The target is ThiS from Acidobacteriota, a small sulfur carrier in thiamine biosynthesis. Its site spans exposed strands, a charged loop and a glycine-rich tail.

Target sequence: MKLVINGEDRTVEGPLTLSKLVEQLGMKSDRVAVELNLDIVPRGQWVGTQLAEGDRLEIVHFVGGGTPHPAGGEA

Starting antibody Fv: VH: QLQLQESGPGLVKPSETLTLTCTVSGGSLSDLLSLWVWIRQPPGKGLEWIGHINADGITDYNPSLKSRVTVSVDTSKNQFSLKLNSVAATDTALYYCARYRVDFRKGKSVIWGQGTLVTVSS VL: QSALTQPASVSGSPGQSITISCTGTSSDDGGLDLLSWYQQHPGKAPELMIYKVSKRASGVSDRFSGSKSGNTASLTISGLQAEDEADYYCSSADSDDNEVFGGGTKLTVL

Backbone model:
């Protein structure tokens, strides 16, 4: 399936939950915030959030100093 | 408008515990895009990150201080706190609280408190 | 704890461009990709100027720019003005995502 992550097209194998996507991107999930189709998704909901073709995600990874990680990209 | 205000003792005796509180107004500690941060600056010296806590209660600490530091949140008072155990003269500093925030579209922003001086002296 | 090295001071004249460097250790490869710059006027809290090497924080003049080459980040201030006289700190994350500050650079405007 094709997703738009931080403004870039990405092809991933589905079916895929948001929890699994964050894991595949190699992010420390305890330091990540996600917006799916303009809605912030709380971490407790990721495992139950199924991704669909054309979903738009903004992902940021909080490191020390609160700077967006390159994998989270620019929003 | 978001404002942060540090409060706590200005003078602490060696070996005692320093407790500081940061009161947050115009914002929420439950904001998923924010880190709530403690930073200190010894007189005439540079900045040192102490630690932070996020909306989920996950903390991270400077390894050099980790054995003595606790950061916590009281959501009912919209406050977060620093405890530093077993203080010494080298803990004398201006202590800042701050909010680091990443907006998905506007990027990073940082808001600081005004700082509170803590002197460790007998 | 600081793995970030800054010169203790730099100076420049009004209207000139100056550059402040921030060098990481060679053992912390790629750590500068998340580098930020803070400005601190005497008696005031620091303010974020630049994050992610080259992104200006909201409201920061385009006279301030950031870049990196290898293991050294640079803050460049063009059209130097008297109010630019301040202390400047770089900041990044170490390999464990802990925040690290440089030692600070005092900018004097002559």
């Amino acid at each position: 399936m094709k997703l738009v992550i931080n403004g870039e097209d990405r092809t991933v194998e589905g079916p895929l939950t948001l929890s699994k996507l964050v894991e595949q991107l190699g992010m420390k999930s305890d330091r990540v915030a996600v917006e799916l189709n303009l809605d912030i998704v709380p971490r407790g909901q990721w495992v139950g959030t199924q991704l669909a073709e054309g979903d738009r995600l903004e992902i940021v990874h909080f490191v020390g100093g609160g700077t967006p990680h390159p994998a989270g990209g620019e929003a | 408008q978001l404002q942060l205000q540090e409060s706590g003792p200005g003078l602490v005796k060696p070996s005692e515990t320093l407790t500081l509180t940061c009161t947050v107004s115009g914002g929420s500690l439950s904001d998923l895009l924010s880190l709530w941060v403690w930073i200190r600056q010894p007189p005439g010296k540079g900045l040192e990150w102490i630690g932070h806590i996020n909306a989920d209660g996950i903390t991270d600490y400077n390894p050099s201080l980790k054995s003595r530091v606790t950061v916590s949140v009281d959501t009912s008072k919209n406050q977060f706190s620093l405890k530093l155990n077993s203080v010494a003269a080298t803990d004398t500093a201006l202590y800042y609280c701050a909010r680091y925030r990443v907006d998905f579209r506007k990027g990073k922003s940082v808001i600081w408190g005004q700082g509170t001086l803590v002197t460790v002296s007998s | 704890q600081s793995a970030l090295t800054q010169p203790a001071s730099v100076s420049g004249s009004p209207g000139q461009s100056i550059t402040i460097s921030c060098t990481g250790t060679s053992s912390d490869d790629g750590g500068l990709d998340l580098l930020s710059w803070y400005q601190q006027h005497p008696g005031k809290a620091p303010e974020l100027m630049i994050y992610k090497v080259s992104k200006r924080a909201s409201g920061v003049s385009d006279r301030f720019s950031g870049s990196k080459s290898g293991n050294t980040a640079s803050l460049t201030i063009s059209g130097l003005q008297a109010e630019d006289e301040a202390d400047y700190y770089c900041s990044s994350a170490d390999s464990d995502d802990n925040e690290v500050f440089g030692g600070g650079t005092k900018l004097t405007v002559l």

Nothing here was made or tested; all structures and outcomes are computed. Numbering runs sequentially along each chain. Binder residues are marked heavy or light, and all others belong to the target.

## Variant 1

The edits were heavy p.Lys108Leu / light p.Asp33Asn / light p.Asn98Glu. Heavy Lys108, in CDR-H3, had hydrogen-bonded to Gly65 and Thr67, while the light residues made little contact. For this binder, the combination was predicted to help binding greatly and was kept.

The pose shifted, with heavy Leu108 against Gly64 and light Asn33 hydrogen-bonded to the Pro68 backbone; light Glu98 had no steady partner. Shedding charges beside the largely uncharged tail may have helped, though no edit was isolated.

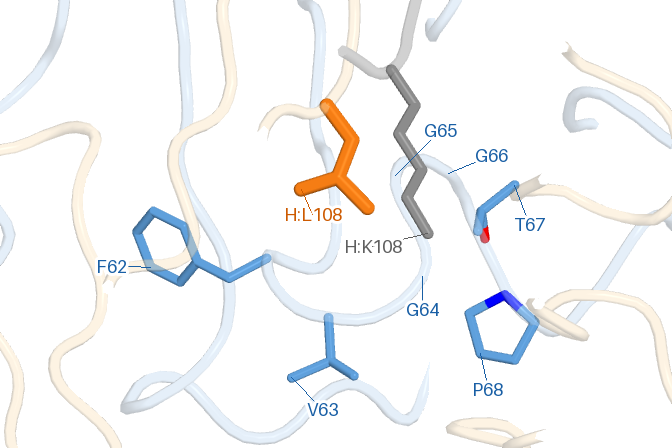
Heavy p.Lys108Leu is shown with the old side chain gray, the new one orange and target Phe62 through Pro68 blue. Only one of the repeated predictions is pictured each time, with dashes for its possible hydrogen bonds; the text goes by what most predictions agree on, which may be fewer bonds.

## Variant 2

Before heavy p.Phe104Pro / light p.Ala93Asp / light p.Glu99Thr, the CDR-H3 phenylalanine covered strand residues Ala33, Val34, Glu35, Glu58 and Val60, and both CDR-L3 residues touched Val63. Relative to the best design so far, predicted binding was worse.

Heavy Pro104 reached only the glutamates. Losing hydrophobic cover may have outweighed a new salt bridge from light Asp93 to Arg31.

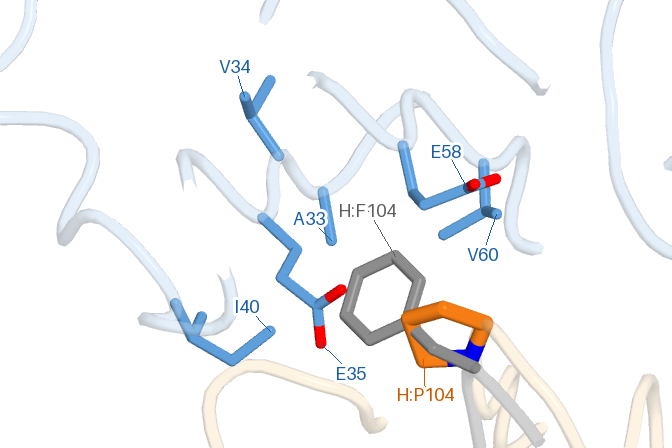
Heavy p.Phe104Pro is shown with target Ala33, Glu35, Glu58 and Val60.

## Variant 3

Next came heavy p.Ser34Thr / heavy p.Asn54Arg / light p.Asn33Leu. The serine had grazed Phe62, and the heavy and light asparagines had hydrogen-bonded to the backbones of Asp30 and Pro68, respectively. Carrying these edits, the binder was expected to bind worse.

Light Leu33 lost its bond, and heavy Arg54 kept backbone bonding but approached Arg43. The missing bond or charge repulsion could be responsible.

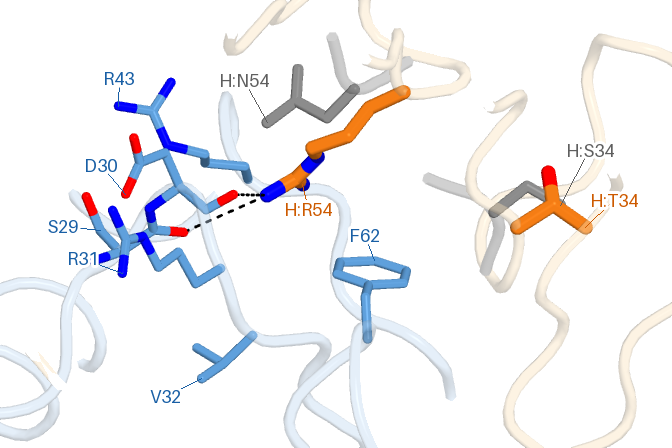
Heavy p.Ser34Thr / heavy p.Asn54Arg appear with target Asp30, Arg43 and Phe62.

## Variant 4

Heavy p.Tyr100Ile / light p.Glu99Lys replaced a CDR-H3 ring lying on Phe62 and Val63 and an acid touching Val63. The pair was predicted to hinder binding severely.

The pose moved and heavy Ile100 scarcely reached either residue, while light Lys99 still met Val63. Lost aromatic packing or added positive charge near Arg31 may explain this.

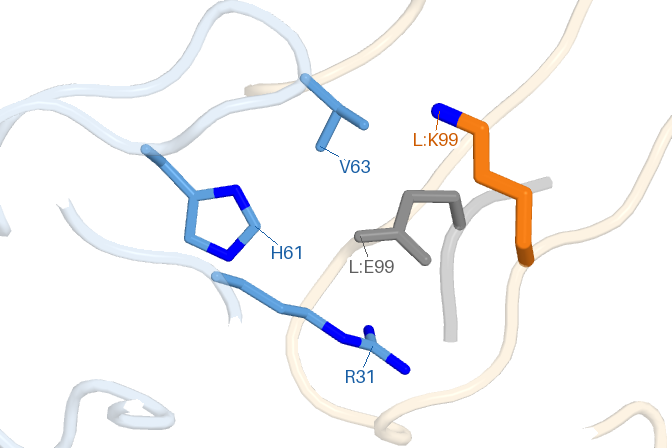
Light p.Glu99Lys is shown with target Arg31, His61 and Val63.

## Variant 5

Light p.Ala93Leu enlarged a CDR-L3 residue resting on Val63. Relative to the best design so far, modelled binding improved, and the edit was carried forward.

The leucine reached His61 as well, probably filling space that alanine left open. Elsewhere, light Glu98 gained a salt bridge to Arg31.

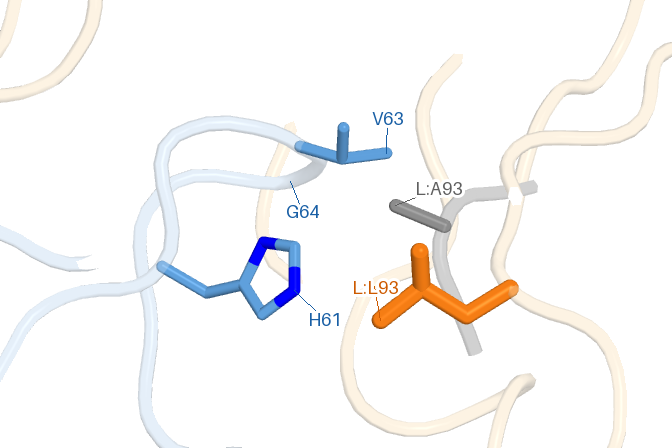
Light p.Ala93Leu is shown with target His61, Val63 and Gly64.

## Variant 6

Heavy p.Leu35Met altered a CDR-H1 contact with Phe62. Carrying it, the binder was predicted to bind much as before, and the edit was not kept.

Methionine held Phe62 and also touched Arg31, suggesting that either flexible hydrophobic side chain suited this spot.

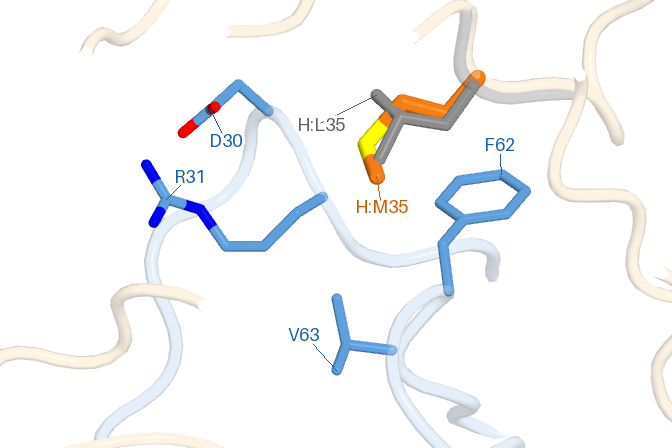
Heavy p.Leu35Met appears with target Arg31 and Phe62.

## Variant 7

Heavy p.Asp56Glu lengthened the CDR-H2 acid paired with Arg43. For this binder, the edit was computed to be binding-neutral, so aspartate stayed.

Glutamate kept the salt bridge, adding packing and a backbone hydrogen bond to Arg43. The cost of ordering a longer side chain may have offset those gains.

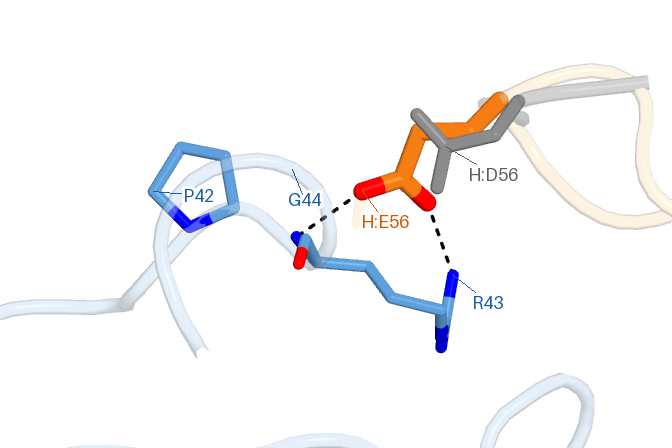
Heavy p.Asp56Glu is shown with target Pro42, Arg43 and Gly44.

## Variant 8

Heavy p.Leu108Asn put an amide where leucine lay against Gly64 and Gly65. Relative to the best design so far, predicted binding was about the same, and leucine stayed.

Asparagine hydrogen-bonded to the His61 and Phe62 backbones. Polar contacts apparently could substitute for packing here.

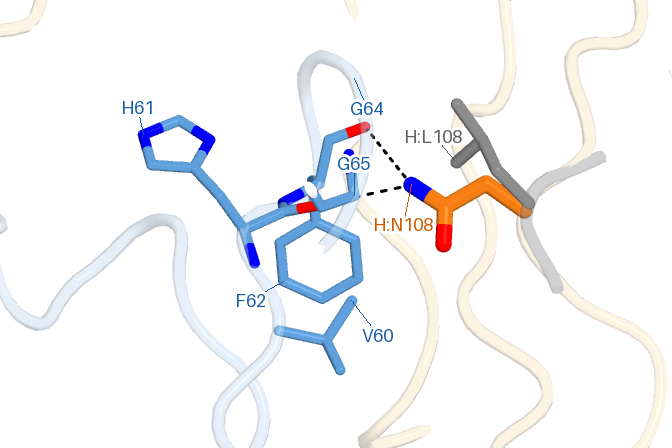
Heavy p.Leu108Asn appears with target His61, Phe62, Gly64 and Gly65.

## Variant 9

The edits were heavy p.Tyr100Phe / heavy p.Arg105Tyr / light p.Leu93His. The tyrosine had touched Phe62 and Val63, the arginine had paired with Glu35, and the leucine had met His61 and Val63. Carrying all three, the binder was expected to bind far worse.

Heavy Tyr105 offered Glu35 only a hydrogen bond, and heavy Phe100 and light His93 retained only Val63. Both the lost salt bridge and thinner packing plausibly contributed.

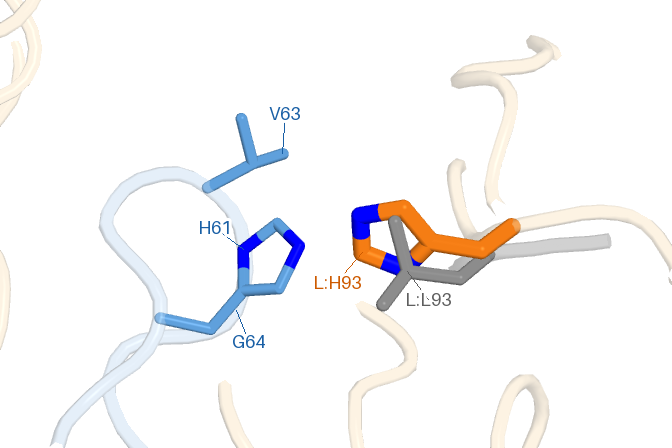
Light p.Leu93His is shown with target His61, Val63 and Gly64.

## Variant 10

Light p.Gly31Arg / light p.Leu93Ala changed a CDR-L1 glycine with no steady contact and removed the leucine touching His61 and Val63. The pair was predicted to help binding and was kept.

Light Arg31 hydrogen-bonded to the Gly26 backbone and lay against Pro68, while light Ala93 made little contact. This design differed from variant 1 only by the arginine, which therefore earned the credit, probably by bridging loop and tail.

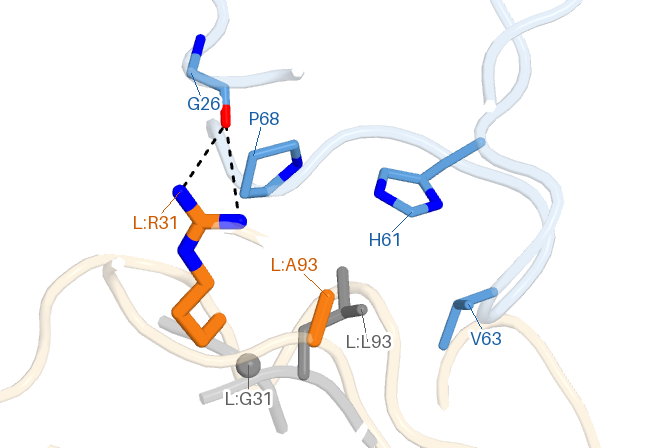
Light p.Gly31Arg / light p.Leu93Ala appear with target Gly26, His61, Val63 and Pro68.

## Variant 11

Light p.Lys52Ser / light p.Asp97Met replaced a CDR-L2 lysine lying along Gly65 and Gly66 and a CDR-L3 aspartate hydrogen-bonded to His61 and the Lys28 backbone. Relative to the best design so far, modelled binding was far worse.

Both positions kept their own main-chain bonds, but the lysine's packing and the aspartate's side-chain bonds vanished. Light Arg31 also lost its contacts, suggesting that these loops supported one another.

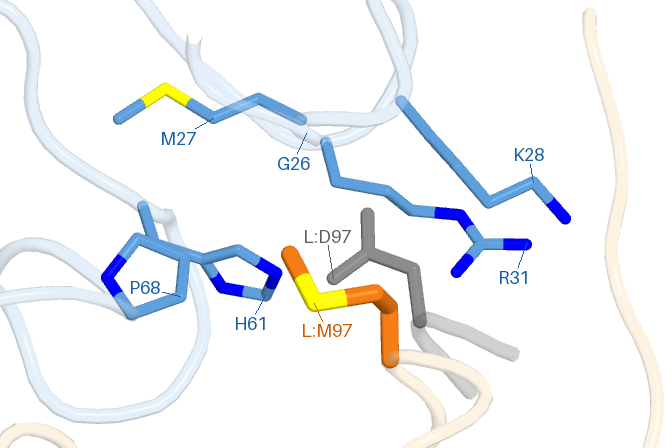
Light p.Asp97Met is shown with target Lys28, Arg31, His61 and Pro68.

## Variant 12

Heavy p.Ser34Tyr / light p.Ser92Phe enlarged serines that only brushed Phe62 and Val63, respectively. Carrying these rings, the binder was predicted to bind far worse.

Neither ring added real contact, and light Asn33 lost Pro68. The bulk may have disturbed the loops, but the contacts do not fully explain the drop.

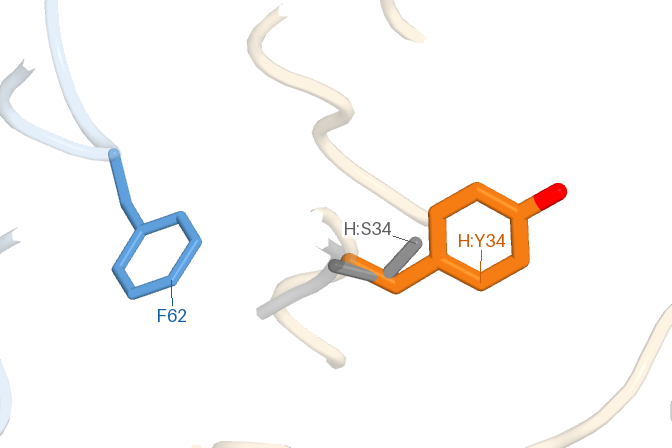
Heavy p.Ser34Tyr appears with target Phe62.

## Variant 13

Heavy p.Leu35His placed a polar ring where leucine met Phe62. For this binder, the edit was computed to hinder binding greatly.

Histidine still touched Phe62, but heavy His52 lost Asp30 and Arg31, and heavy Asp60 lost Lys28. Since methionine was tolerated, histidine's polarity or rigid shape probably unsettled neighbouring CDR-H2.

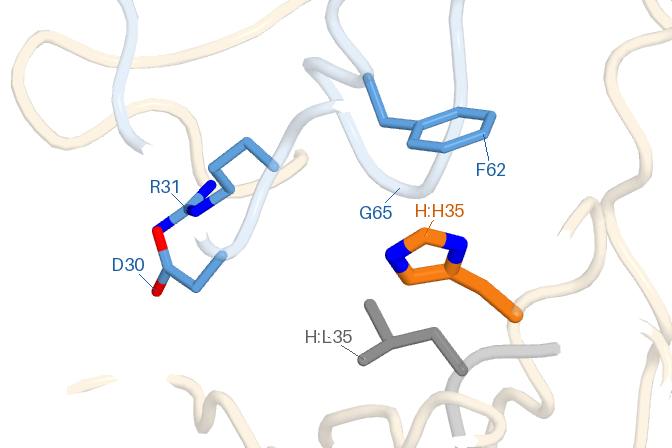
Heavy p.Leu35His is shown with target Asp30, Arg31 and Phe62.

## Variant 14

Heavy p.Asn54Arg / heavy p.Asp56Glu / light p.Glu99Val changed the partners of the Asp30 backbone, Arg43 and Val63, respectively. Relative to the best design so far, expected binding was far worse.

In a shifted pose, heavy Arg54 bonded to the Val32 backbone, heavy Glu56 held Arg43, and light Val99 left Val63. Heavy p.Asp56Glu alone had been neutral, so suspicion fell on the other edits.

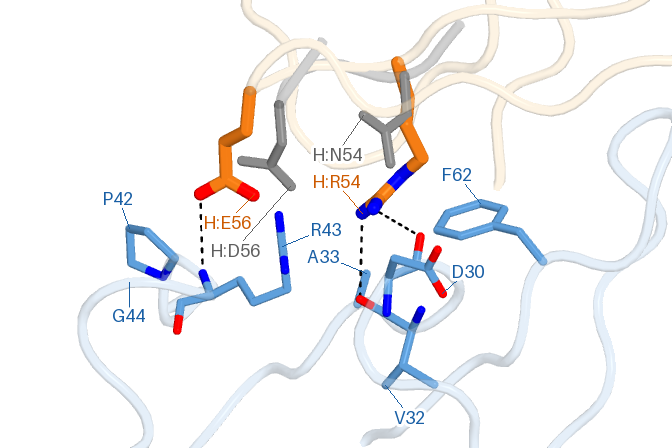
Heavy p.Asn54Arg / heavy p.Asp56Glu appear with target Asp30, Val32 and Arg43, the old binder overlaid on the new pose.

## Variant 15

Heavy p.His52Gln / heavy p.Asp60Ser / light p.Asp97Ser all faced the charged loop. The histidine had bonded to Asp30, the heavy aspartate had paired with Lys28 and Arg31, and the light aspartate had held Lys28 and His61. Carrying these edits, the binder was predicted to bind far worse.

The new heavy residues hardly reached the target, and light Ser97 merely rested against Arg31. Dismantling this polar network was the likely cause.

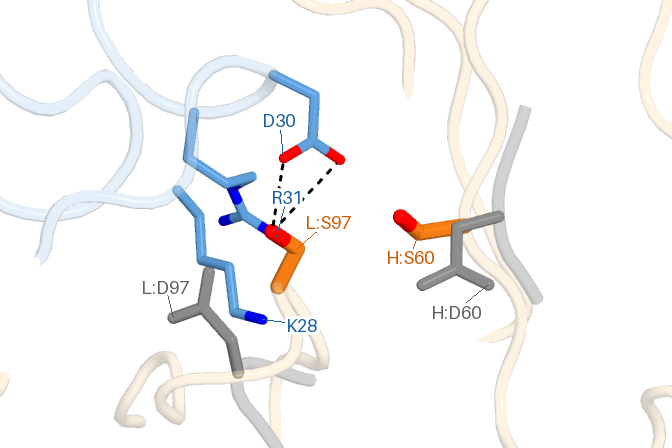
Heavy p.Asp60Ser / light p.Asp97Ser appear with target Lys28, Asp30 and Arg31, the old binder overlaid on the new pose.

## Variant 16

Before heavy p.Asp60Phe / light p.Gly30Ala / light p.Lys52Gly, the aspartate paired with Lys28 and Arg31, the glycine skimmed Pro68 and His69, and the lysine held Gly64 through Gly66. The set was predicted to hinder binding severely.

The pose moved, heavy Phe60 lay against Asp30 and Arg31 without salt bridges, and both light residues made little contact. Loosening loop and tail together probably accounted for the loss.

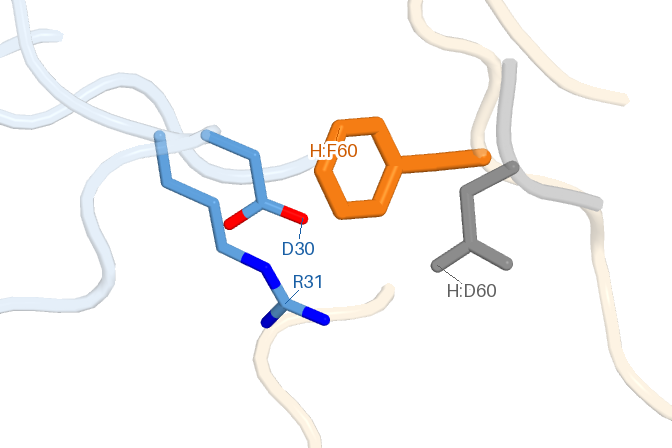
Heavy p.Asp60Phe appears with target Asp30 and Arg31, the old binder overlaid on the new pose.

## What the predictions favor

The best design overall was variant 10, carrying heavy p.Lys108Leu / light p.Gly31Arg / light p.Asp33Asn / light p.Asn98Glu. It was predicted to bind far better than the start, with a confidently modelled interface.

Final sequence: VH: QLQLQESGPGLVKPSETLTLTCTVSGGSLSDLLSLWVWIRQPPGKGLEWIGHINADGITDYNPSLKSRVTVSVDTSKNQFSLKLNSVAATDTALYYCARYRVDFRKGLSVIWGQGTLVTVSS VL: QSALTQPASVSGSPGQSITISCTGTSSDDGRLNLLSWYQQHPGKAPELMIYKVSKRASGVSDRFSGSKSGNTASLTISGLQAEDEADYYCSSADSDDEEVFGGGTKLTVL

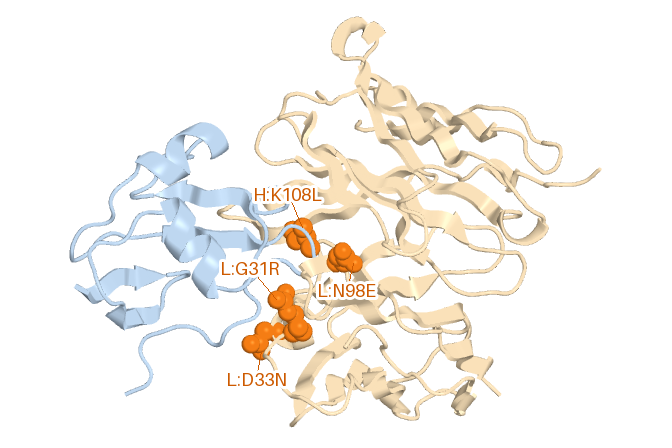
The final complex shows the target pale blue, the binder pale orange and side chains changed from the start as orange spheres.

On the strands and around Phe62 and Val63, the predictions favor hydrophobic cover: aromatic heavy Tyr100 and heavy Phe104, with leucine or methionine at heavy 35. They favor complementary charges nearby, with heavy Asp60 facing Lys28 and Arg31, either acid at heavy 56 facing Arg43, and heavy Arg105 facing Glu35.

Along the loop and tail, they favor hydrogen bonds from heavy His52, heavy Asn54, light Asp97, light Arg31 and light Asn33, with light Lys52 lying along the glycines. Heavy 108 accepted leucine or asparagine. Light Leu93 helped alone but was never combined with light Arg31.

The predictions argue most directly against histidine at heavy 35. On evidence from combined edits only, they also disfavor arginine at heavy 54, large rings at heavy 34 and light 92, and removing the acids that face the charged loop.